Shaping a nanobody against an HNH nuclease domain protein

The starting design is a 124-residue nanobody (VHH), modelled against an HNH nuclease domain-containing protein from Pseudomonadota, whose sequence here may be a single domain.

Target: MQTTQEQKRLLNCTKPNEITGCLVWTRQTSIDGYGRTMVKEPNGEAHLESAHKASYMAFYGDIPPGKVVRQGCGNSLCINPEHLELVVAAKQRA

Starting design: QVQLQESGGGLVQAGGSLRLSCATSTHLSRFRIMAWFRQAPGKEREFVAVLQLVTGLPDYANSVKNRFTISRDNAKNTVYLQMNSLKPEDTAVYYCAAGDRGYYPRREERYDNWGQGTQVTVSS

Backbone model:
């Protein structure tokens, strides 16, 4: 498998589920039940990011404006990029 | 319309090897997963191997672990199944399949595109 350093770091923080194919995050989680990971900016500054969002960016690149990343598999701790999808960000409704 | 074309099947003696190829009409990045299934006479089609095309991670049915290897060549838009130490029980029509969703990858329902199949016959 030919992967970047960030891709390897993320994958090393998971445990696979053989039935679902999920790559389940094993490190720190948010109160809402999502994985959390520190991501470094090019300027050297680091910030917390959702692990599944970090995975999407590491494997696919930038997230388009107006879109959010979610797990199509339904597991909030999954970061498997094959399980991630872009959906339109929710808009206010009456 | 995406087309999948299998090749490399044939007749081989038990203990022998074959390499199946699945060429696609489009870049492999169009898919999340590609898999091999097989169907022996009188049996239901069964999962053999899958490749997660973004991570590169493979998975295998227990019956073929350590004997079969799934791989790809992105430049040729092709996925391969290297079959070693073949047994008569491996005799089947082998199908290539491609899907847009990576979860539950052993289920046939994940796969929207199928090849026509290639016969593999293993004689004792």
């Amino acid at each position: 498998m030919q992967t970047t350093q960030e891709q390897k770091r993320l994958l090393n923080c998971t445990k696979p589920n053989e039935i679902t194919g999920c790559l389940v995050w094993t490190r720190q989680t948010s109160i809402d039940g999502y994985g959390r990971t520190m991501v470094k900016e090019p300027n050297g500054e680091a910030h917390l990011e959702s692990a599944h969002k970090a995975s999407y960016m590491a494997f696919y690149g930038d997230i388009p404006p107006g879109k959010v990343v979610r797990q199509g598999c339904g597991n909030s701790l999954c970061i498997n990029p094959e399980h991630l999808e872009l959906v339109v960000a929710a808009k206010q409704r009456a | 319309q995406v087309q999948l074309q299998e090749s490399g099947g044939g007749l081989v003696q038990a203990g022998g090897s074959l390499r199946l190829s699945c060429a696609t009409s489009t870049h492999l990045s169009r898919f999340r997963i590609m898999a091999w299934f097989r169907q022996a006479p009188g049996k239901e089609r069964e999962f053999v191997a899958v490749l997660q095309l973004v991570t590169g991670l493979p998975d295998y049915a227990n019956s073929v672990k350590n004997r079969f290897t799934i791989s790809r060549d992105n430049a040729k838009n092709t996925v391969y199944l290297q079959m070693n130490s073949l047994k008569p029980e491996d005799t089947a029509v082998y199908y290539c399949a491609a899907g847009d969703r990576g979860y539950y990858p052993r289920r046939e329902e994940r796969y929207d595109n199928w090849g026509q199949g290639t016969q593999v016959t293993v004689s004792s």

Residues are numbered sequentially along each chain, not by an antibody scheme. Every structure and outcome here comes from computer prediction, with nothing measured in an assay.

The binder's loops converge on target Glu82. From CDR1, Arg32 hydrogen-bonds to target Tyr60 and the backbones of Glu82 and Leu84. From CDR2, Gln52 rests against target Glu82, while Leu53, Val54 and Thr55 hydrogen-bond to it through their backbones, Thr55 also through its side chain. Binder Val54, Thr55 and Leu57 together cover a greasy patch of target Leu23, Phe59, Tyr60 and Pro81. From CDR3, Gly102 makes backbone hydrogen bonds to target Glu82 and His83, Tyr103 lies against target Gly72, Cys73 and His83, and Tyr104 meets target Ile19 and Thr20.

Each mutant carries swaps in the binder and is compared with the working design, the best one so far.

1. Is the Leu57Trp, Pro105Leu mutant predicted to bind less well than the working design? Yes, far less well. Binder Leu57 normally touches target Leu23, and binder Pro105 skims target Ile19, Thr20 and Gly21. The mutant cannot be placed reliably, so its contacts are unknown. Tryptophan may be too bulky, or CDR3 may miss proline's stiffness.

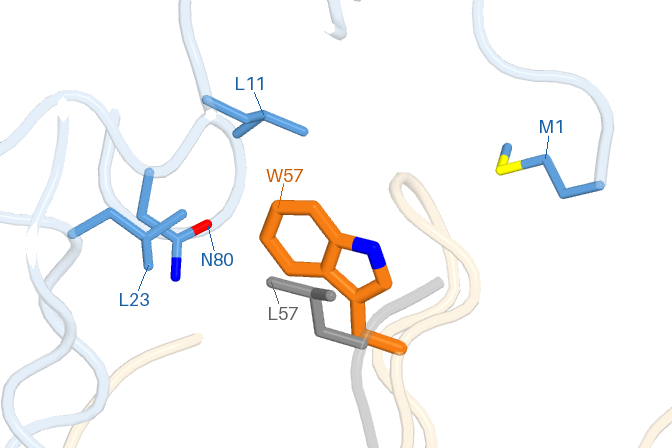
Leu57Trp near target Met1, Leu11, Leu23 and Asn80, with the old side chain gray, the new one orange and target residues blue. Here and below, any dashes link polar atoms that lie close in one sampled model; the text counts only contacts that most of the models share.

2. With Gly102Asn in the binder, would the modelled complex be more or less stable? Much less stable. Binder Gly102 holds its backbone against target Glu82 and His83, and with asparagine no dependable binding arrangement emerges. So close an approach probably leaves little room for a side chain.

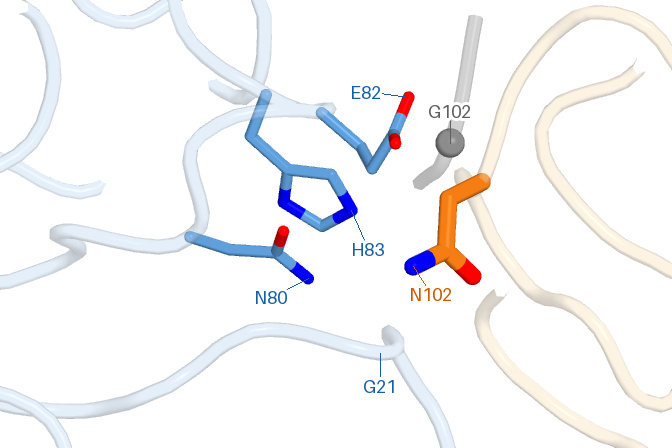
Gly102Asn with target Gly21, Asn80, Glu82 and His83.

3. Where does the prediction put Gly102Lys relative to the working design? Far below it. A positive charge might seem a natural partner for target Glu82, but the binder's placement again becomes uncertain. Glycine's small size or backbone freedom seems to count for more than a possible salt bridge.

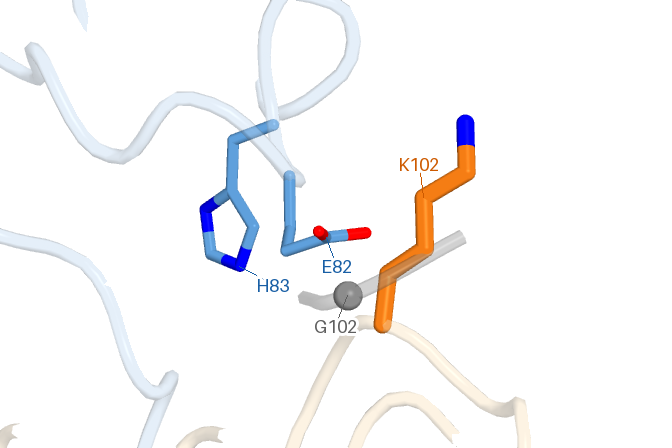
Gly102Lys beside target Glu82 and His83.

4. Is the Asp59Phe mutant expected to bind less well? No, it is expected to bind better, and it becomes the working design. Binder Asp59, in CDR2, only grazes target Glu18, one acid near another. Phenylalanine removes that charge and lies against target Pro16, Glu18 and Gly21, which plausibly explains the gain. Binder Lys65 now forms a salt bridge with target Glu18, and binder Arg106 hydrogen-bonds to that residue's backbone. Binder Gln52 gains a hydrogen bond to target Asn80, while binder Tyr104 leaves target Ile19.

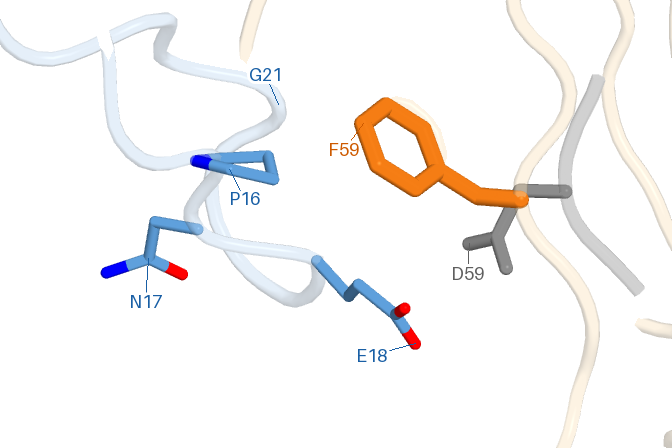
Asp59Phe with target Pro16, Asn17, Glu18 and Gly21.

5. Would Gln52Lys with Thr55Val make the predicted complex more or less stable? Far less stable. Binder Lys52 trades the hydrogen bond with target Asn80 for one to the backbone of target Gly21, which binder Phe59 no longer touches. Binder Val55 reaches target Leu23, but lacks threonine's hydroxyl and loses the side-chain bond to target Glu82. Either swap could be responsible.

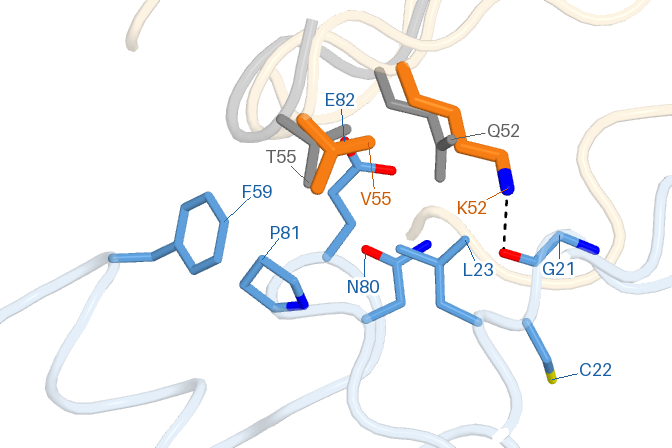
Thr55Val and Gln52Lys among target Gly21, Cys22, Leu23, Phe59, Asn80, Pro81 and Glu82.

6. Where does Arg32Lys land in predicted binding? Below the working design. Arginine's branched tip hydrogen-bonds to target Tyr60 and the backbones of Glu82 and Leu84, whereas lysine keeps the charge but hardly reaches them. Losing those bonds likely outweighs a new contact between binder Pro105 and target Thr20.

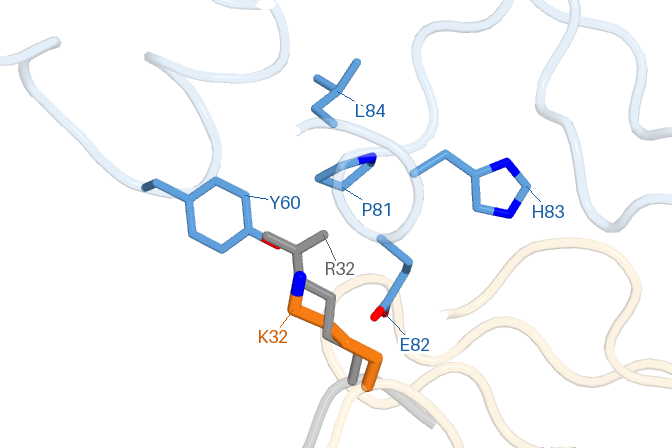
Arg32Lys with target Tyr60, Pro81, Glu82, His83 and Leu84.

7. Does pairing Arg32Lys with Gln52Gly weaken predicted binding? No, it strengthens it greatly, and both swaps enter the working design. Binder Lys32 now rests on target Tyr60 and Glu82, without arginine's hydrogen bonds. Binder Gly52 gives up the bond to target Asn80 and scarcely meets target Glu82. Elsewhere, binder Pro105 settles on target Thr20, and binder Arg106 loses a salt bridge with target Glu18. Since Arg32Lys alone is a setback, the difference points to Gln52Gly. The contacts do not explain so large a gain, though removing the side chain may relieve crowding around target Glu82.

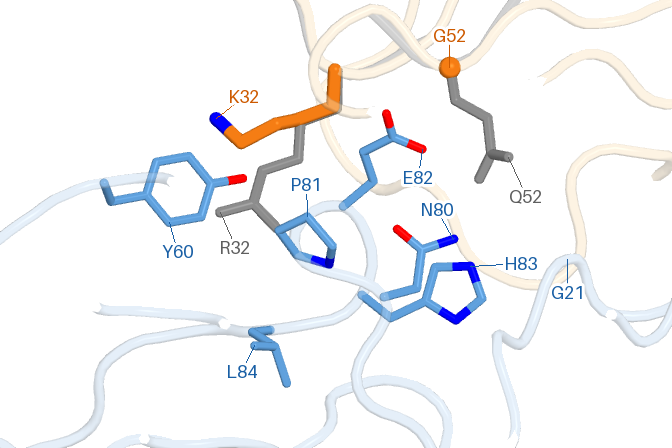
Arg32Lys and Gln52Gly with target Gly21, Tyr60, Asn80, Pro81, Glu82, His83 and Leu84.

8. If Gly102Asn goes into this new working design, is the computed complex more or less stable? Much less stable. This time the contacts are visible: binder Asn102 touches target Glu82 and His83 and hydrogen-bonds to Glu82, but glycine's backbone bonds to both are gone. A side-chain bond appears to be a poor substitute for them.

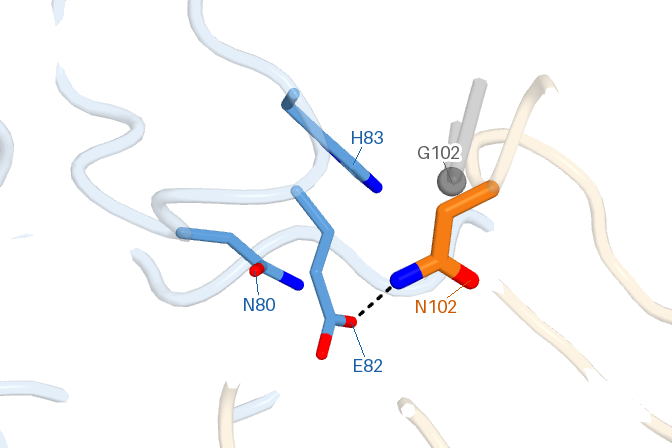
Gly102Asn next to target Asn80, Glu82 and His83.

9. How does the Gly52Arg, Pro105His mutant compare in the prediction? It falls far below the working design. Binder Gly52 takes almost no room near target Glu82, and binder Pro105 rests on target Thr20. With larger residues at both sites, the model finds no trustworthy fit. Crowding at position 52 is plausible, but the histidine may contribute too.

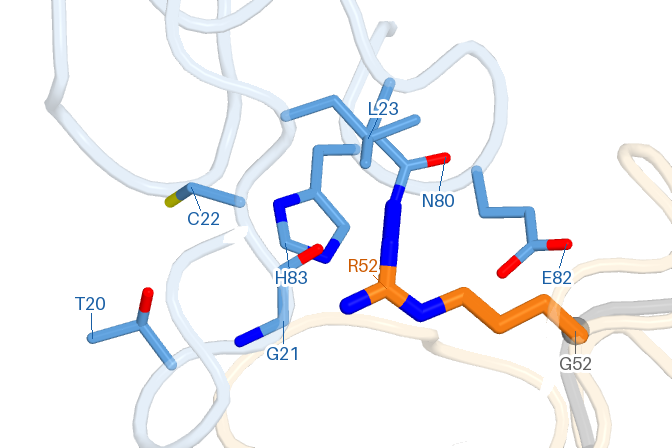
Gly52Arg amid target Thr20, Gly21, Cys22, Leu23, Asn80, Glu82 and His83.

10. Is Thr55Leu predicted to bind less well than the working design? Yes, by a wide margin. Leucine spreads onto target Leu11, Leu23 and Phe59 and keeps the backbone bond to target Glu82, but cannot make threonine's side-chain bond. The binder's own Phe59 also leaves target Pro16, and binder Arg106 lets go of target Glu18 and Ile19. The added greasy contact apparently cannot repay these losses.

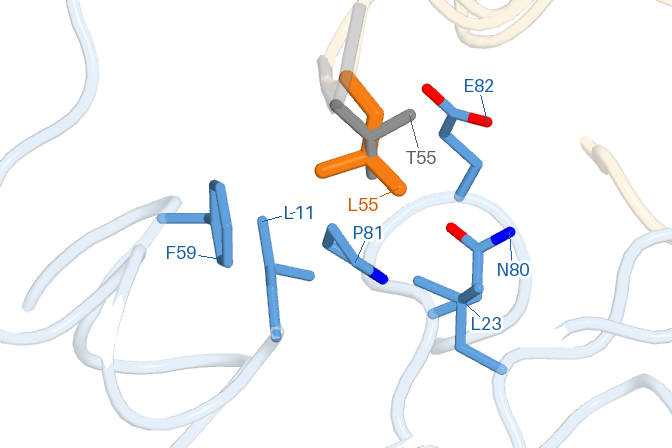
Thr55Leu with target Leu11, Leu23, Phe59, Asn80, Pro81 and Glu82.

11. Would Phe59Lys with Arg106Tyr leave the modelled complex more or less stable? Less stable. Binder Lys59 forms a salt bridge with target Glu18, but binder Lys65 loses its own, and the ring's contacts with target Pro16 and Gly21 vanish. Binder Tyr106 still touches target Ile19, without arginine's bond to the Glu18 backbone. Binder Tyr104 regains target Ile19 as binder Pro105 leaves target Thr20. The salt bridge seems merely to change hands while other contacts are lost.

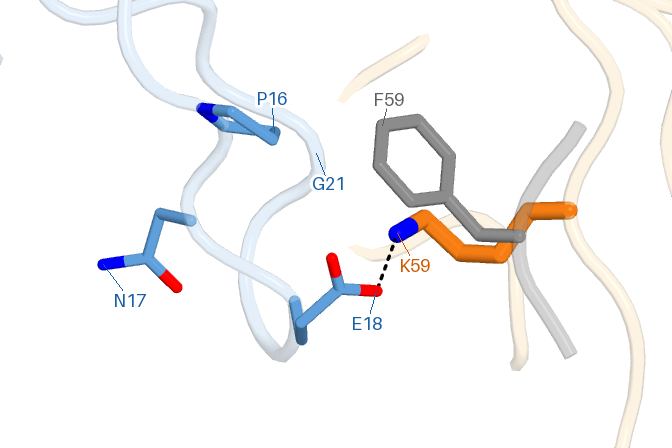
Phe59Lys near target Pro16, Asn17, Glu18 and Gly21.

12. Where is the Tyr103Gly, Pro105Asp mutant predicted to land? Below the working design. Binder Gly103 keeps the backbone bond to target His83 but loses the ring that covers target Gly72, Cys73 and His83. Binder Asp105 hydrogen-bonds to target His83 and the Thr20 backbone, while binder Gly102 and Tyr104 lose their backbone bonds. New contacts form too, from binder Lys32, Ile33 and Tyr104 to target Leu84, Glu82 and Cys22, respectively. CDR3 appears to settle into a poorer arrangement, for which neither swap can be singled out.

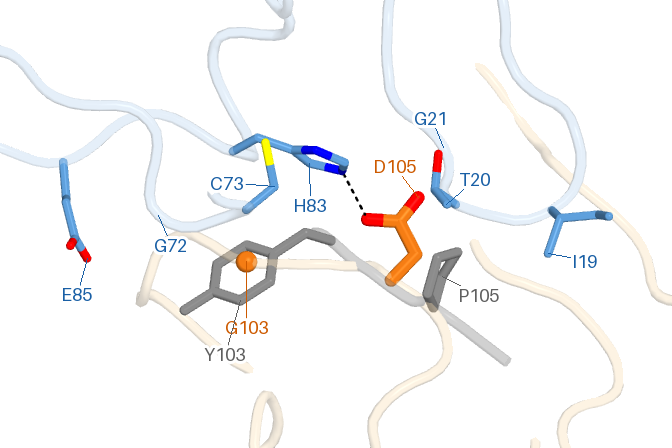
Tyr103Gly and Pro105Asp with target Ile19, Thr20, Gly21, Gly72, Cys73, His83 and Glu85.

13. Is Gly52Asn expected to weaken binding? Yes, severely. Even this modest side chain near target Glu82 leaves the binder without a reliable placement. Because the swap stands alone, it supports the inference that binder position 52 needs empty space or glycine's flexibility.

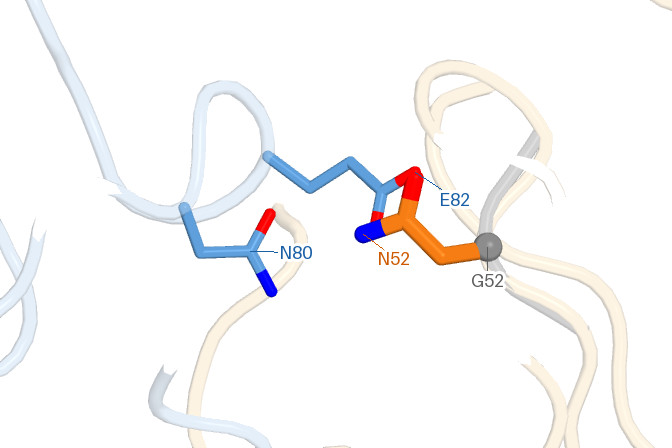
Gly52Asn, with the mutant laid onto the earlier design's pose, near target Asn80 and Glu82.

14. With Phe59Asp and Tyr104Gly, would the predicted complex gain or lose stability? It would lose a great deal. Binder Asp59 puts a negative charge back beside target Glu18 and abandons target Pro16 and Gly21. Binder Gly104 keeps the backbone bond to target Thr20 but has no ring to lay against it, and binder Arg106 slips off target Ile19. Charge repulsion and lost surface contact may both contribute.

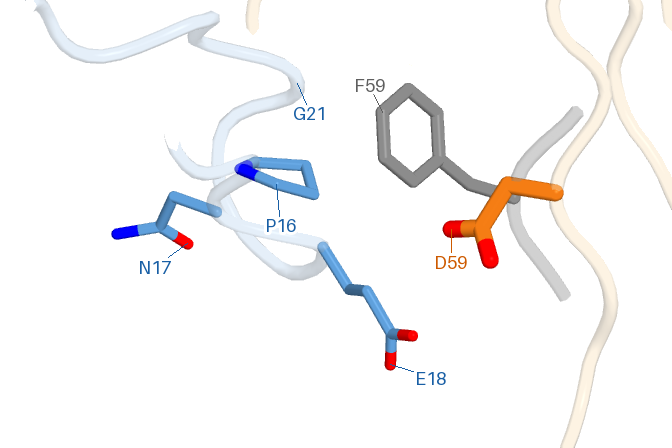
Phe59Asp beside target Pro16, Asn17, Glu18 and Gly21.

15. Where does the model place Gly52His with Tyr104Ser? Far below the working design. The swaps add a ring near target Glu82 and remove one from target Thr20, and the resulting complex is too uncertain to read. The histidine fits the pattern of poorly tolerated side chains at binder position 52, though the serine may also cost something.

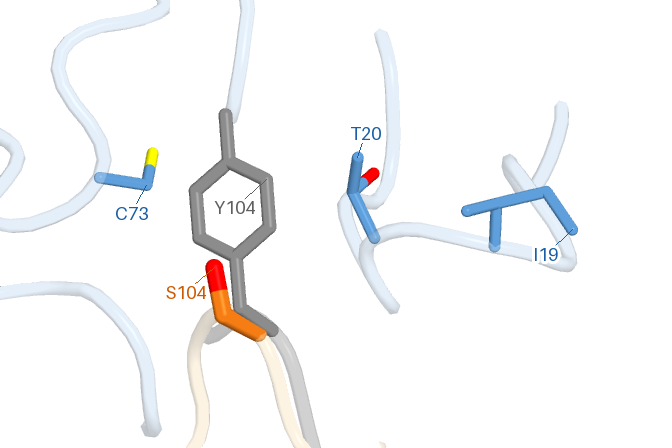
Tyr104Ser with target Ile19, Thr20 and Cys73.

16. Does Arg106Pro reduce predicted binding? Yes, sharply. Binder Arg106 hydrogen-bonds to the backbone of target Glu18 and leans on target Ile19, while proline only brushes Ile19. This edge of the interface probably needs a side chain with reach, and proline may also distort CDR3.

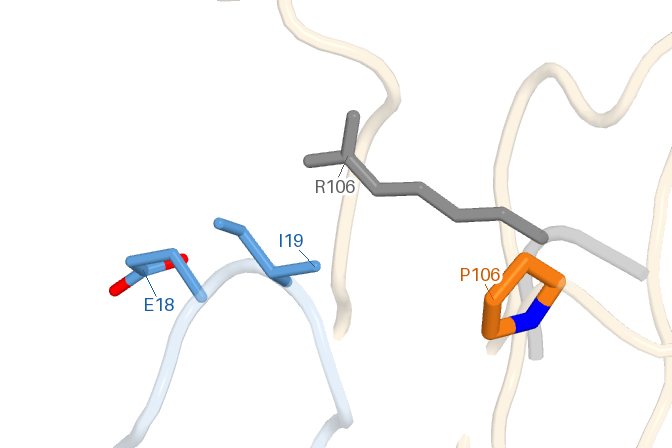
Arg106Pro next to target Glu18 and Ile19.

17. Would Thr55His with Phe59Ile make the computed complex more or less stable? Less stable. Binder His55 keeps the hydrogen bonds to target Glu82, adds one to Asn80 and reaches the target's Leu11, Leu23 and Phe59. Binder Ile59, however, touches only target Glu18, losing Pro16 and Gly21. Binder Tyr104 gains target Ile19, binder Arg106 exchanges Ile19 for a salt bridge with target Glu18, and binder Pro105 leaves target Thr20. The missing flat ring could explain the drop, but histidine's bulk might as well.

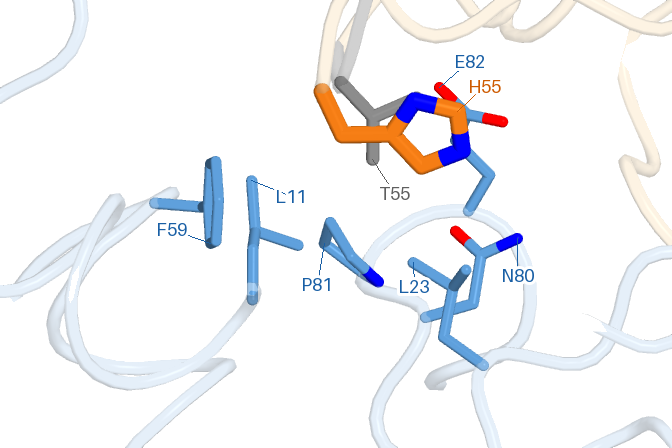
Thr55His with target Leu11, Leu23, Phe59, Asn80, Pro81 and Glu82.

The best design overall is mutant 7, carrying Arg32Lys, Gln52Gly and Asp59Phe. It is predicted to bind far better than the start, and its interface is modelled with confidence.

Final design: QVQLQESGGGLVQAGGSLRLSCATSTHLSRFKIMAWFRQAPGKEREFVAVLGLVTGLPFYANSVKNRFTISRDNAKNTVYLQMNSLKPEDTAVYYCAAGDRGYYPRREERYDNWGQGTQVTVSS

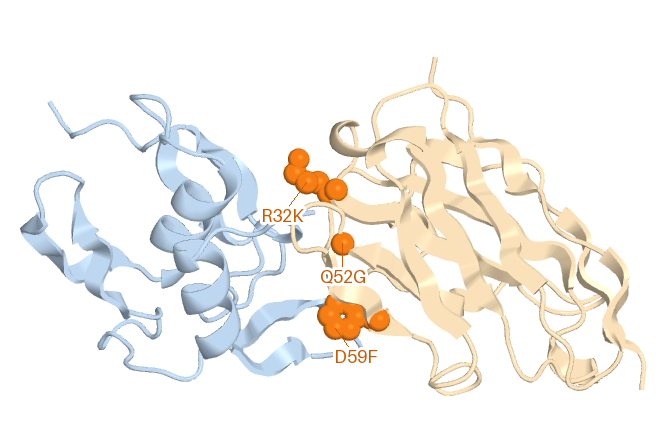
The whole final complex, with the target pale blue, the binder pale orange and side chains that differ from the start as orange spheres.

What does this target want from a binder? The predictions favor a close backbone grip on target Glu82 and His83, supplied by binder residues 53 to 55, 102 and 103. They favor glycine at binder positions 52 and 102, and a small hydrogen-bonding threonine at 55, with Val54 and Leu57 covering the greasy patch alongside. Binder Lys32 serves in the company of Gly52, but is not shown to improve on arginine.

Around target Glu18, they favor an aromatic ring at binder position 59, a salt bridge from Lys65 and the long reach of Arg106. Binder Tyr103, Tyr104 and Pro105 cover target His83 and Thr20 and look worth keeping, although they are only ever changed in double mutants. The things to avoid are side chains at binder positions 52 and 102, an acid at 59, a purely greasy residue at 55 and proline at 106. Extra contacts, in these models, do not reliably make up for disturbing the hydrogen bonds already in place.